The starting design is a 66-residue helical minibinder set against a bacterial YdhG-like domain-containing protein.

Target: MASDFDQAFAQLKNVFARRLGHLAVSEDTPSIYSVSCRTPSPFPQHKGHAMWFGSVKKGKAYVSFHLMPLYMNPPLMSAVPPGLKKRMQGKTCFNFKTAPEPELLEQLGQLVEAAKKDWTLKKFL

Starting binder: RSAAEIEEVARLFRRVMREKGASDDITAAVEDILEEAREGSRTWRQKLLNFAVVFVNDPPLIERLN

This is the structural model for those sequences.
Amino acid sequence: MASDFDQAFAQLKNVFARRLGHLAVSEDTPSIYSVSCRTPSPFPQHKGHAMWFGSVKKGKAYVSFHLMPLYMNPPLMSAVPPGLKKRMQGKTCFNFKTAPEPELLEQLGQLVEAAKKDWTLKKFL
Amino acid sequence: RSAAEIEEVARLFRRVMREKGASDDITAAVEDILEEAREGSRTWRQKLLNFAVVFVNDPPLIERLN
């Protein structure tokens, strides 16, 4: 029987996996699912490497969902719904101990699509 | 990547974040990435380079990560 952490990890991973589009999977293990852009970064300091877009990590205390565009885009951060905002408690990620409710998963999906549009406009993605 | 290399990067990144006054949220994210590195992640350098270029923009640190 899968643990609560395993179930949360799988569902959060699927938020990215169902919406990859032009994103690439850069790491896929039982405890880390990471996605990055395919397009070379416009920052010269990245020397043509693509940027990290987001990830899901099964940690000791919680399963975390990271979305790099939120760190970089105040309007996108302001648009995070209240239910998701409660999961951010002083962190730059969303933390879960159990499988997220379907409404939260839908909201994360919408946030991922908005983040993809933002980064496409910025030429990161 | 050796454990010594990861810890050297960790010390440098932490020092630069303190000097530049990085937020607690950015600091926490960097520590999560460093823990991924200790667990054998293949993507930790990409993620730290992302943060270094965007949030601290310290040329010696960026060079060390490249």

Binder helix 3 supplies most of the interface. Its K47 lies against target W52, while its F51, V53, V54 and F55 cover a largely hydrophobic target surface that includes F43, W52, M68, Y71 and M72. Helix 2 reaches target K57, K91 and T92, the following loop hydrogen bonds to target E27, and the C-terminal end meets target Q45 and K47.

All structures and outcomes here are computed, and only experiments could confirm them. Each variant is built on, and compared with, the best design so far, called the baseline.

## Variant 1: two serines

D25->S + T43->S is predicted to be neutral. Binder residue 25 keeps touching target T92 but leaves K91. Binder S43 gives up target S26 yet still hydrogen bonds to E27, suggesting that threonine's hydroxyl matters more than its methyl. Neither substitution is kept.

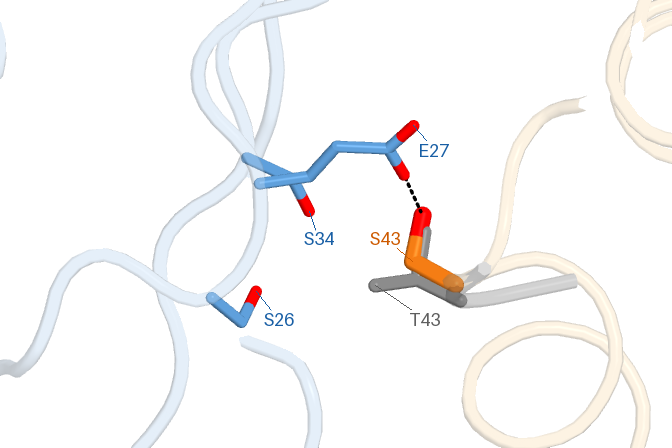
Binder T43->S beside target S26, E27 and S34, with the old side chain gray, the new one orange and target residues blue. Dashes in these pictures mark polar contacts in a single prediction; only those that persist from model to model count as bonds in the text.

## Variant 2: position 25 alone

With D25->S alone, computed binding holds steady. The shorter side chain again touches target T92 without K91, so aspartate's charge appears to add little here. The starting design remains the baseline.

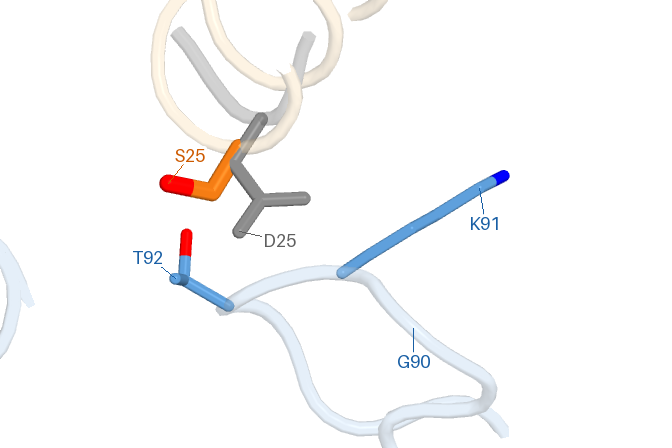
Binder D25->S with target G90, K91 and T92.

## Variant 3: the C-terminal amide

N66->Q is predicted to be beneficial. Both amides hydrogen bond to the backbone of target Q45 and rest against target K47. Elsewhere, binder E35 now meets target K57, and binder N50 meets target H46. The extra methylene may let the terminus hold on while the helices settle more comfortably. This variant becomes the baseline.

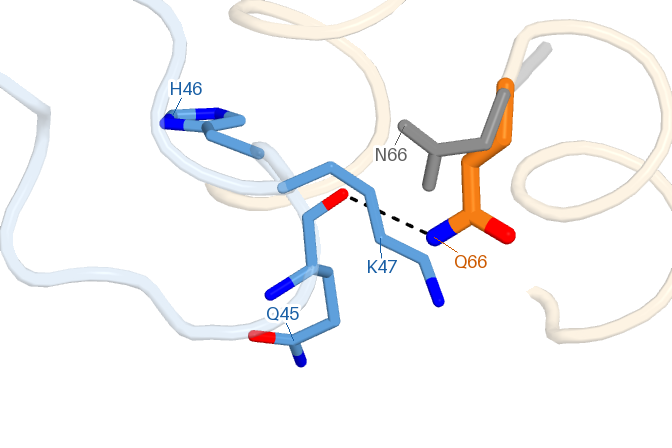
Binder N66->Q with target Q45, H46 and K47.

## Variant 4: histidine in the loop

R42->H leaves computed binding about level. Histidine retains the hydrogen bond from the binder backbone to target E27, which needs no particular side chain. It adds another to the backbone of target S26, without evident benefit, and is not kept.

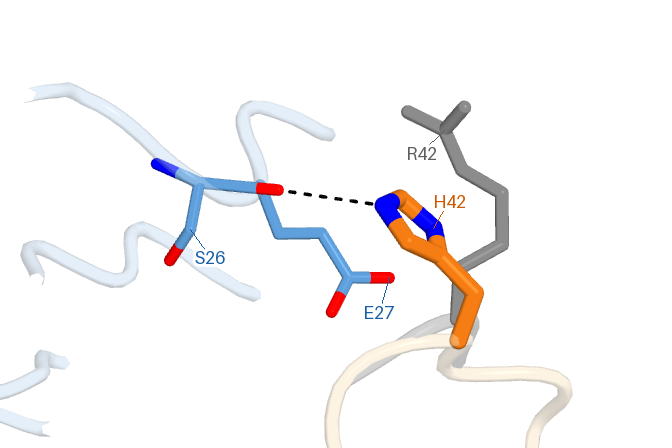
Binder R42->H near target S26 and E27.

## Variant 5: a ring in helix 3

Computed binding goes down sharply with K47->Y. The baseline lysine lies against target W52 and hydrogen bonds to target S34, whereas the variant cannot be placed reliably on the target. A rigid ring may not fit where a flexible chain with a charged tip does. Lysine stays.

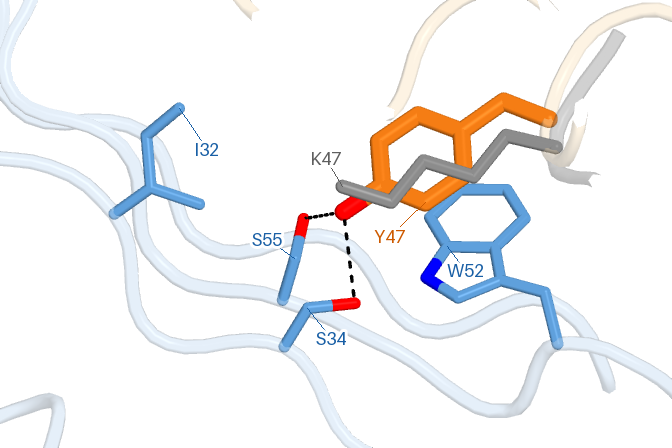
Binder K47->Y with target I32, S34, W52 and S55.

## Variant 6: threonine at 49

The prediction for L49->T is neutral. Leucine leans on target H46, which the shorter threonine only grazes. Binder K47 loses its hydrogen bond to target S34, while binder E63 gains a salt bridge to target K47, so losses and gains may cancel. The baseline is unchanged.

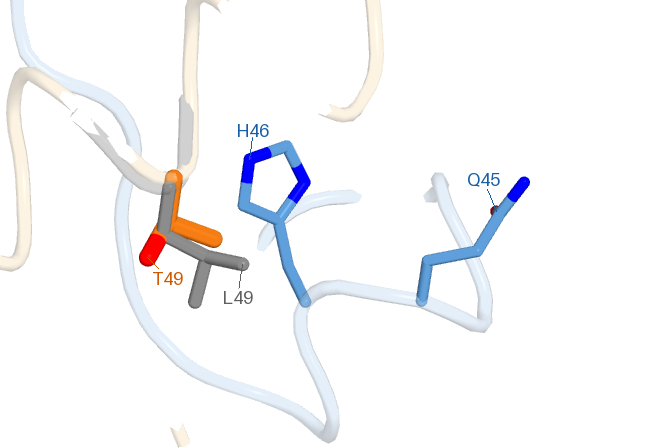
Binder L49->T beside target Q45 and H46.

## Variant 7: shorter polar side chains

E35->S + Q46->N makes little difference to computed binding. Binder S35 scarcely reaches target K57. Binder N46 keeps the hydrogen bond to the target's A50 backbone but loses S36 and W52. Those contacts may be dispensable, or offset by a new hydrogen bond from binder D32 to target S64. Neither substitution is adopted.

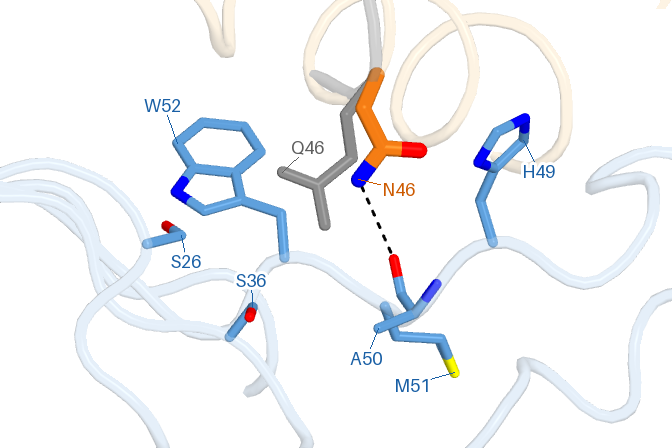
Binder Q46->N among target S36, A50, W52 and their neighbors.

## Variant 8: phenylalanine at 39

E39->F is predicted to be neutral. A salt bridge to target K57 gives way to ring contacts with target G59 and K60. Binder D32 takes over the pairing with K57, which may cover the loss. Glutamate is retained.

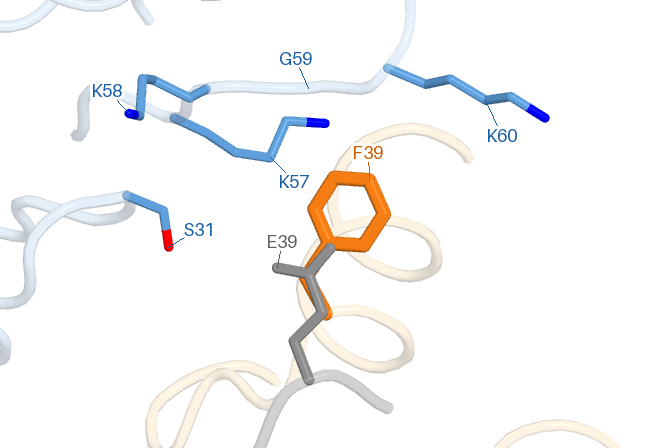
Binder E39->F near target K57, G59 and K60.

## Variant 9: serines in helices 2 and 3

Computed binding goes up substantially with D25->S + N50->S. Binder residue 25 trades a hydrogen bond to the target's K91 backbone for one to T92. Binder S50 preserves the bond to the target's W52 backbone and touches M68 instead of H46 and M51. Binder D32 also gains a salt bridge to target K91.

A smaller residue at 50 may let helix 3 seat better. D25->S was neutral on the starting design, which points toward position 50, but N50->S is never tested alone and the two may cooperate. Both join Q66 in the baseline.

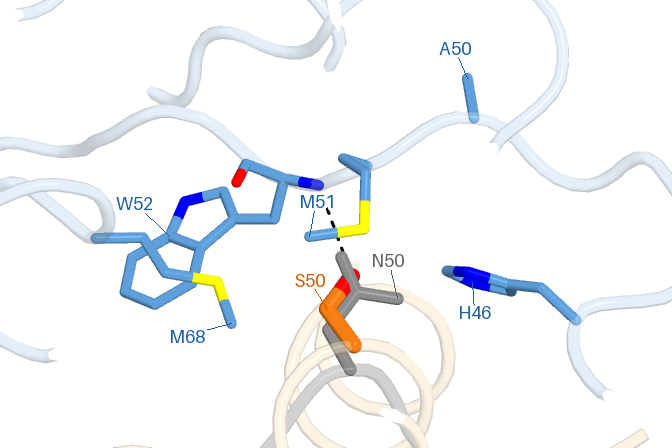
Binder N50->S with target H46, A50, M51, W52 and M68.

## Variant 10: positions 47 and 50

K47->M + S50->T is predicted to be strongly deleterious. Methionine still touches target W52, and threonine keeps serine's contacts while adding target M51. Farther away, binder S25 loses its hydrogen bond to target T92. The missing charge or crowding by the new methyl could be responsible, and the pair is discarded.

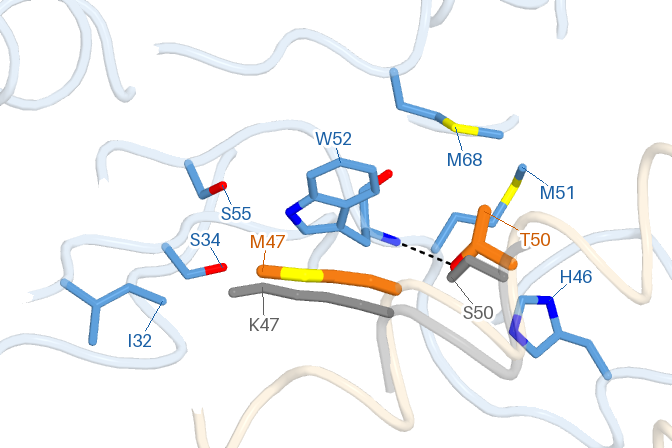
Binder K47->M + S50->T around target S34, M51, W52 and M68.

## Variant 11: two changes of charge

With E39->K + K47->L, computed binding falls steeply. No dependable arrangement of the complex emerges, so new contacts are unknown. Lysine at binder 39 might repel target K57, formerly its salt-bridge partner, and branched leucine may suit target W52 less well than lysine does. The baseline stands.

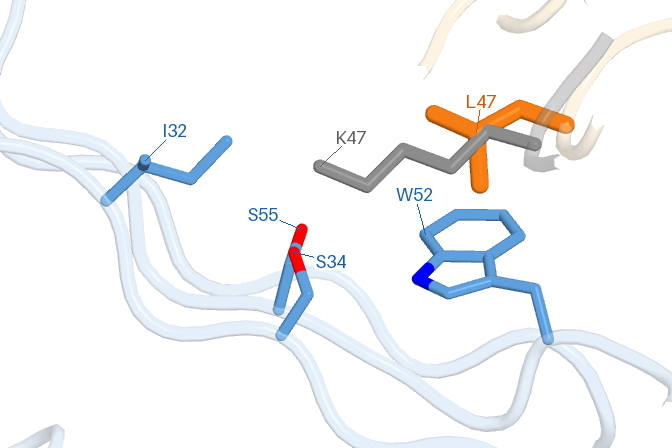
Binder K47->L with target I32, S34, W52 and S55.

## Variant 12: the approach to helix 4

N57->G + P59->A sends computed binding far down. Glycine removes a hydrogen bond to target Q45, while binder residue 59 has no lasting target contact in either form. Both substitutions could also loosen the backbone that positions helix 4. Neither is kept.

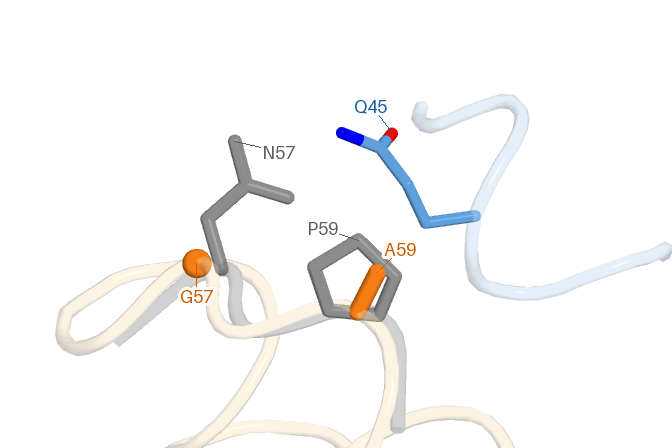
Binder N57->G + P59->A with target Q45.

## Variant 13: methionine in helix 1

F13->M is predicted to be deleterious. Neither residue steadily touches the target, so the effect seems indirect: the ring may support the binder's own fold. Among the distant changes, binder S25 loses its hydrogen bond to target T92. Phenylalanine stays.

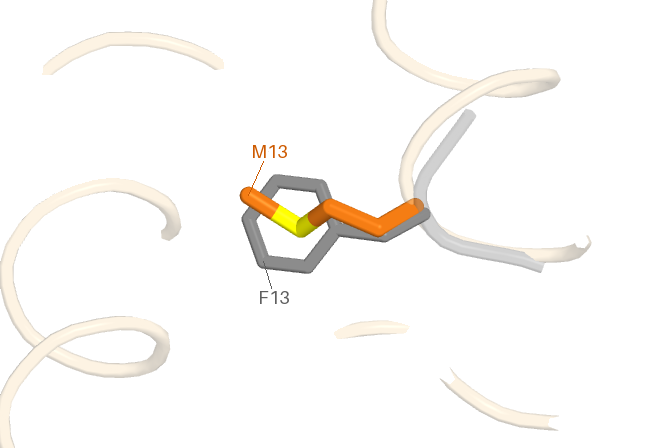
Binder F13->M, with no target residue close enough to draw.

## Variant 14: position 66 revisited

Computed binding drops greatly with Q66->N. Contacts with target Q45 and K47 persist, so they do not explain the result. However, binder I26 and A29 leave target Y71, and binder S25 no longer hydrogen bonds to target T92. As in variant 3, amide length may influence how the whole binder sits. Glutamine is retained.

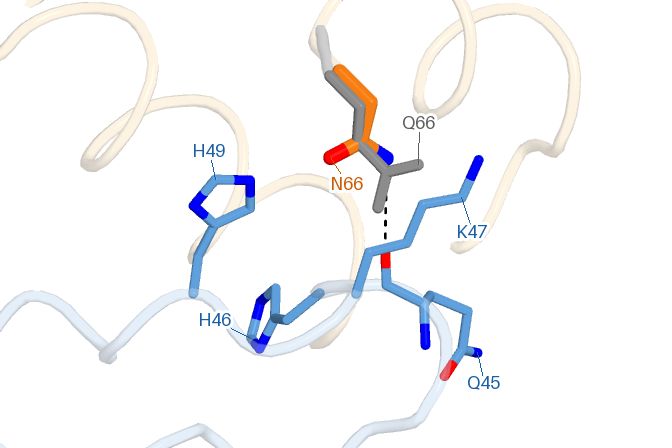
Binder Q66->N with target Q45, H46, K47 and H49.

## Variant 15: positions 27 and 57

T27->V + N57->G is predicted to be highly deleterious. Binder residue 27 has no persistent target contact before or after, while glycine again forfeits the hydrogen bond to target Q45. Its recurrence makes N57->G the likelier cause, though it is never isolated. The pair is dropped.

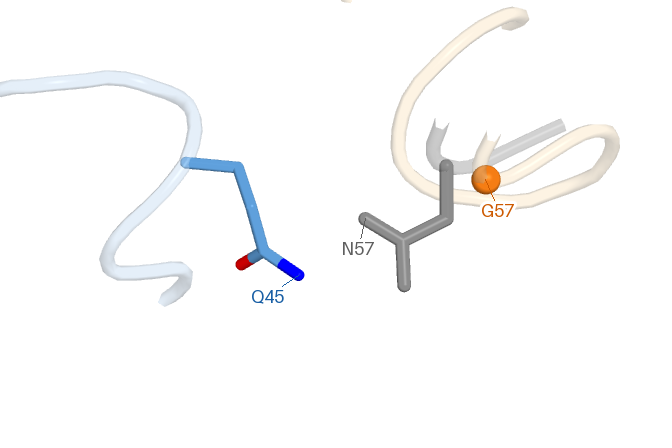
Binder N57->G beside target Q45.

## Variant 16: larger aliphatic side chains

Computed binding barely moves with A22->V + V56->L. Neither position engages the target consistently, and the added bulk seems tolerated. The salt bridge from binder D32 to target K91 disappears without evident cost. The baseline is unchanged.

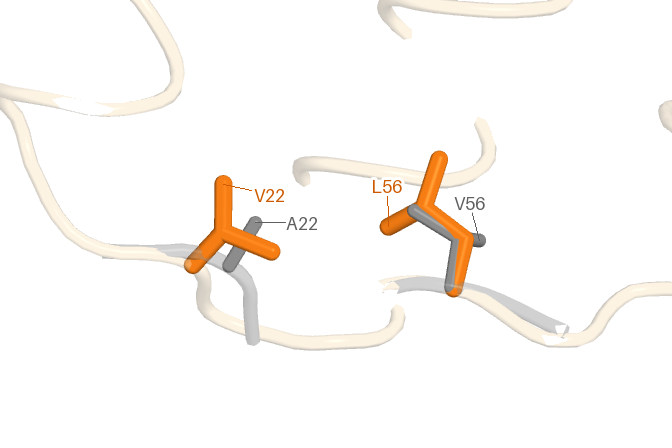
Binder A22->V + V56->L, with no target residue near enough to show.

## Variant 17: acids to amides

E36->Q + E63->Q brings computed binding down sharply. Binder Q36 still lies against target I32 and K57, but binder Q63 loses the salt bridge to target K47. Both glutamates face lysines, so either charge could matter, and both are retained.

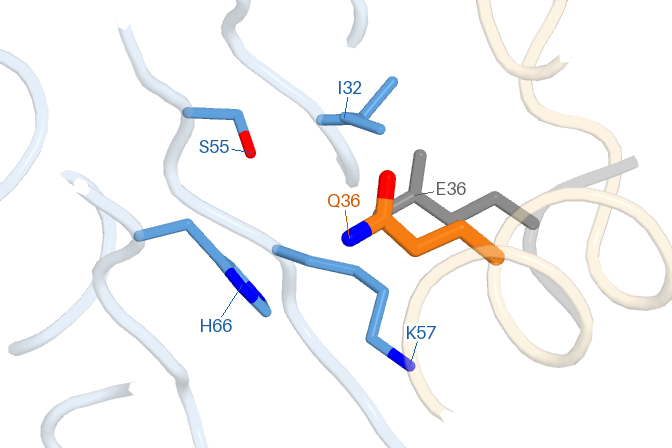
Binder E36->Q with target I32, S55, K57 and H66.

## Variant 18: isoleucine in helix 1

V9->I is predicted to be neutral. Neither side chain holds a target contact, and the salt bridge from binder D32 to target K91 again looks expendable. Valine stays.

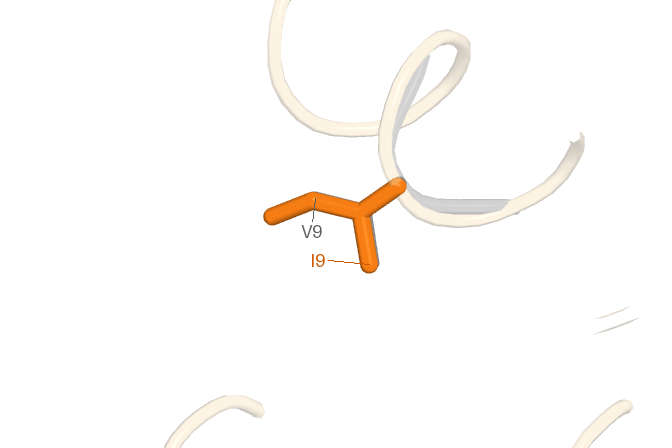
Binder V9->I, with no target residue within drawing range.

## What this target wants

The best design is variant 9, carrying D25->S + N50->S + N66->Q. Its computed binding is far above that of the start, and its interface is predicted with confidence.

Final binder: RSAAEIEEVARLFRRVMREKGASDSITAAVEDILEEAREGSRTWRQKLLSFAVVFVNDPPLIERLQ

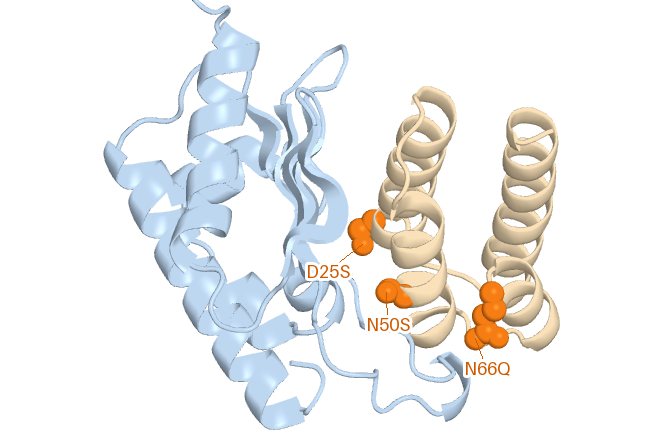
The final complex, with the target pale blue, the binder pale orange and side chains that differ from the start as orange spheres.

The predictions favor a hydrophobic helix face surrounded by polar groups of suitable length. Binder F51, V53, V54 and F55 cover the target's aromatic and methionine patch, although no variant tests them. Beside target W52, the preferred binder residues are a flexible lysine at 47 and a small hydrogen-bonding serine at 50, the latter together with binder S25 at target T92. Target Q45 is best served by glutamine at binder 66 and probably asparagine at 57. Keeping binder E36 and E63, opposite target K57 and K47 respectively, is favored over neutralizing both.

The predictions argue against aromatic or aliphatic replacements for binder K47, though only tyrosine is tested alone. They also disfavor loosening the approach to helix 4 and replacing binder F13 with methionine. Binder positions 35, 39, 42, 43, 46 and 49 tolerate the substitutions tried, and an added contact does not by itself mean better computed binding.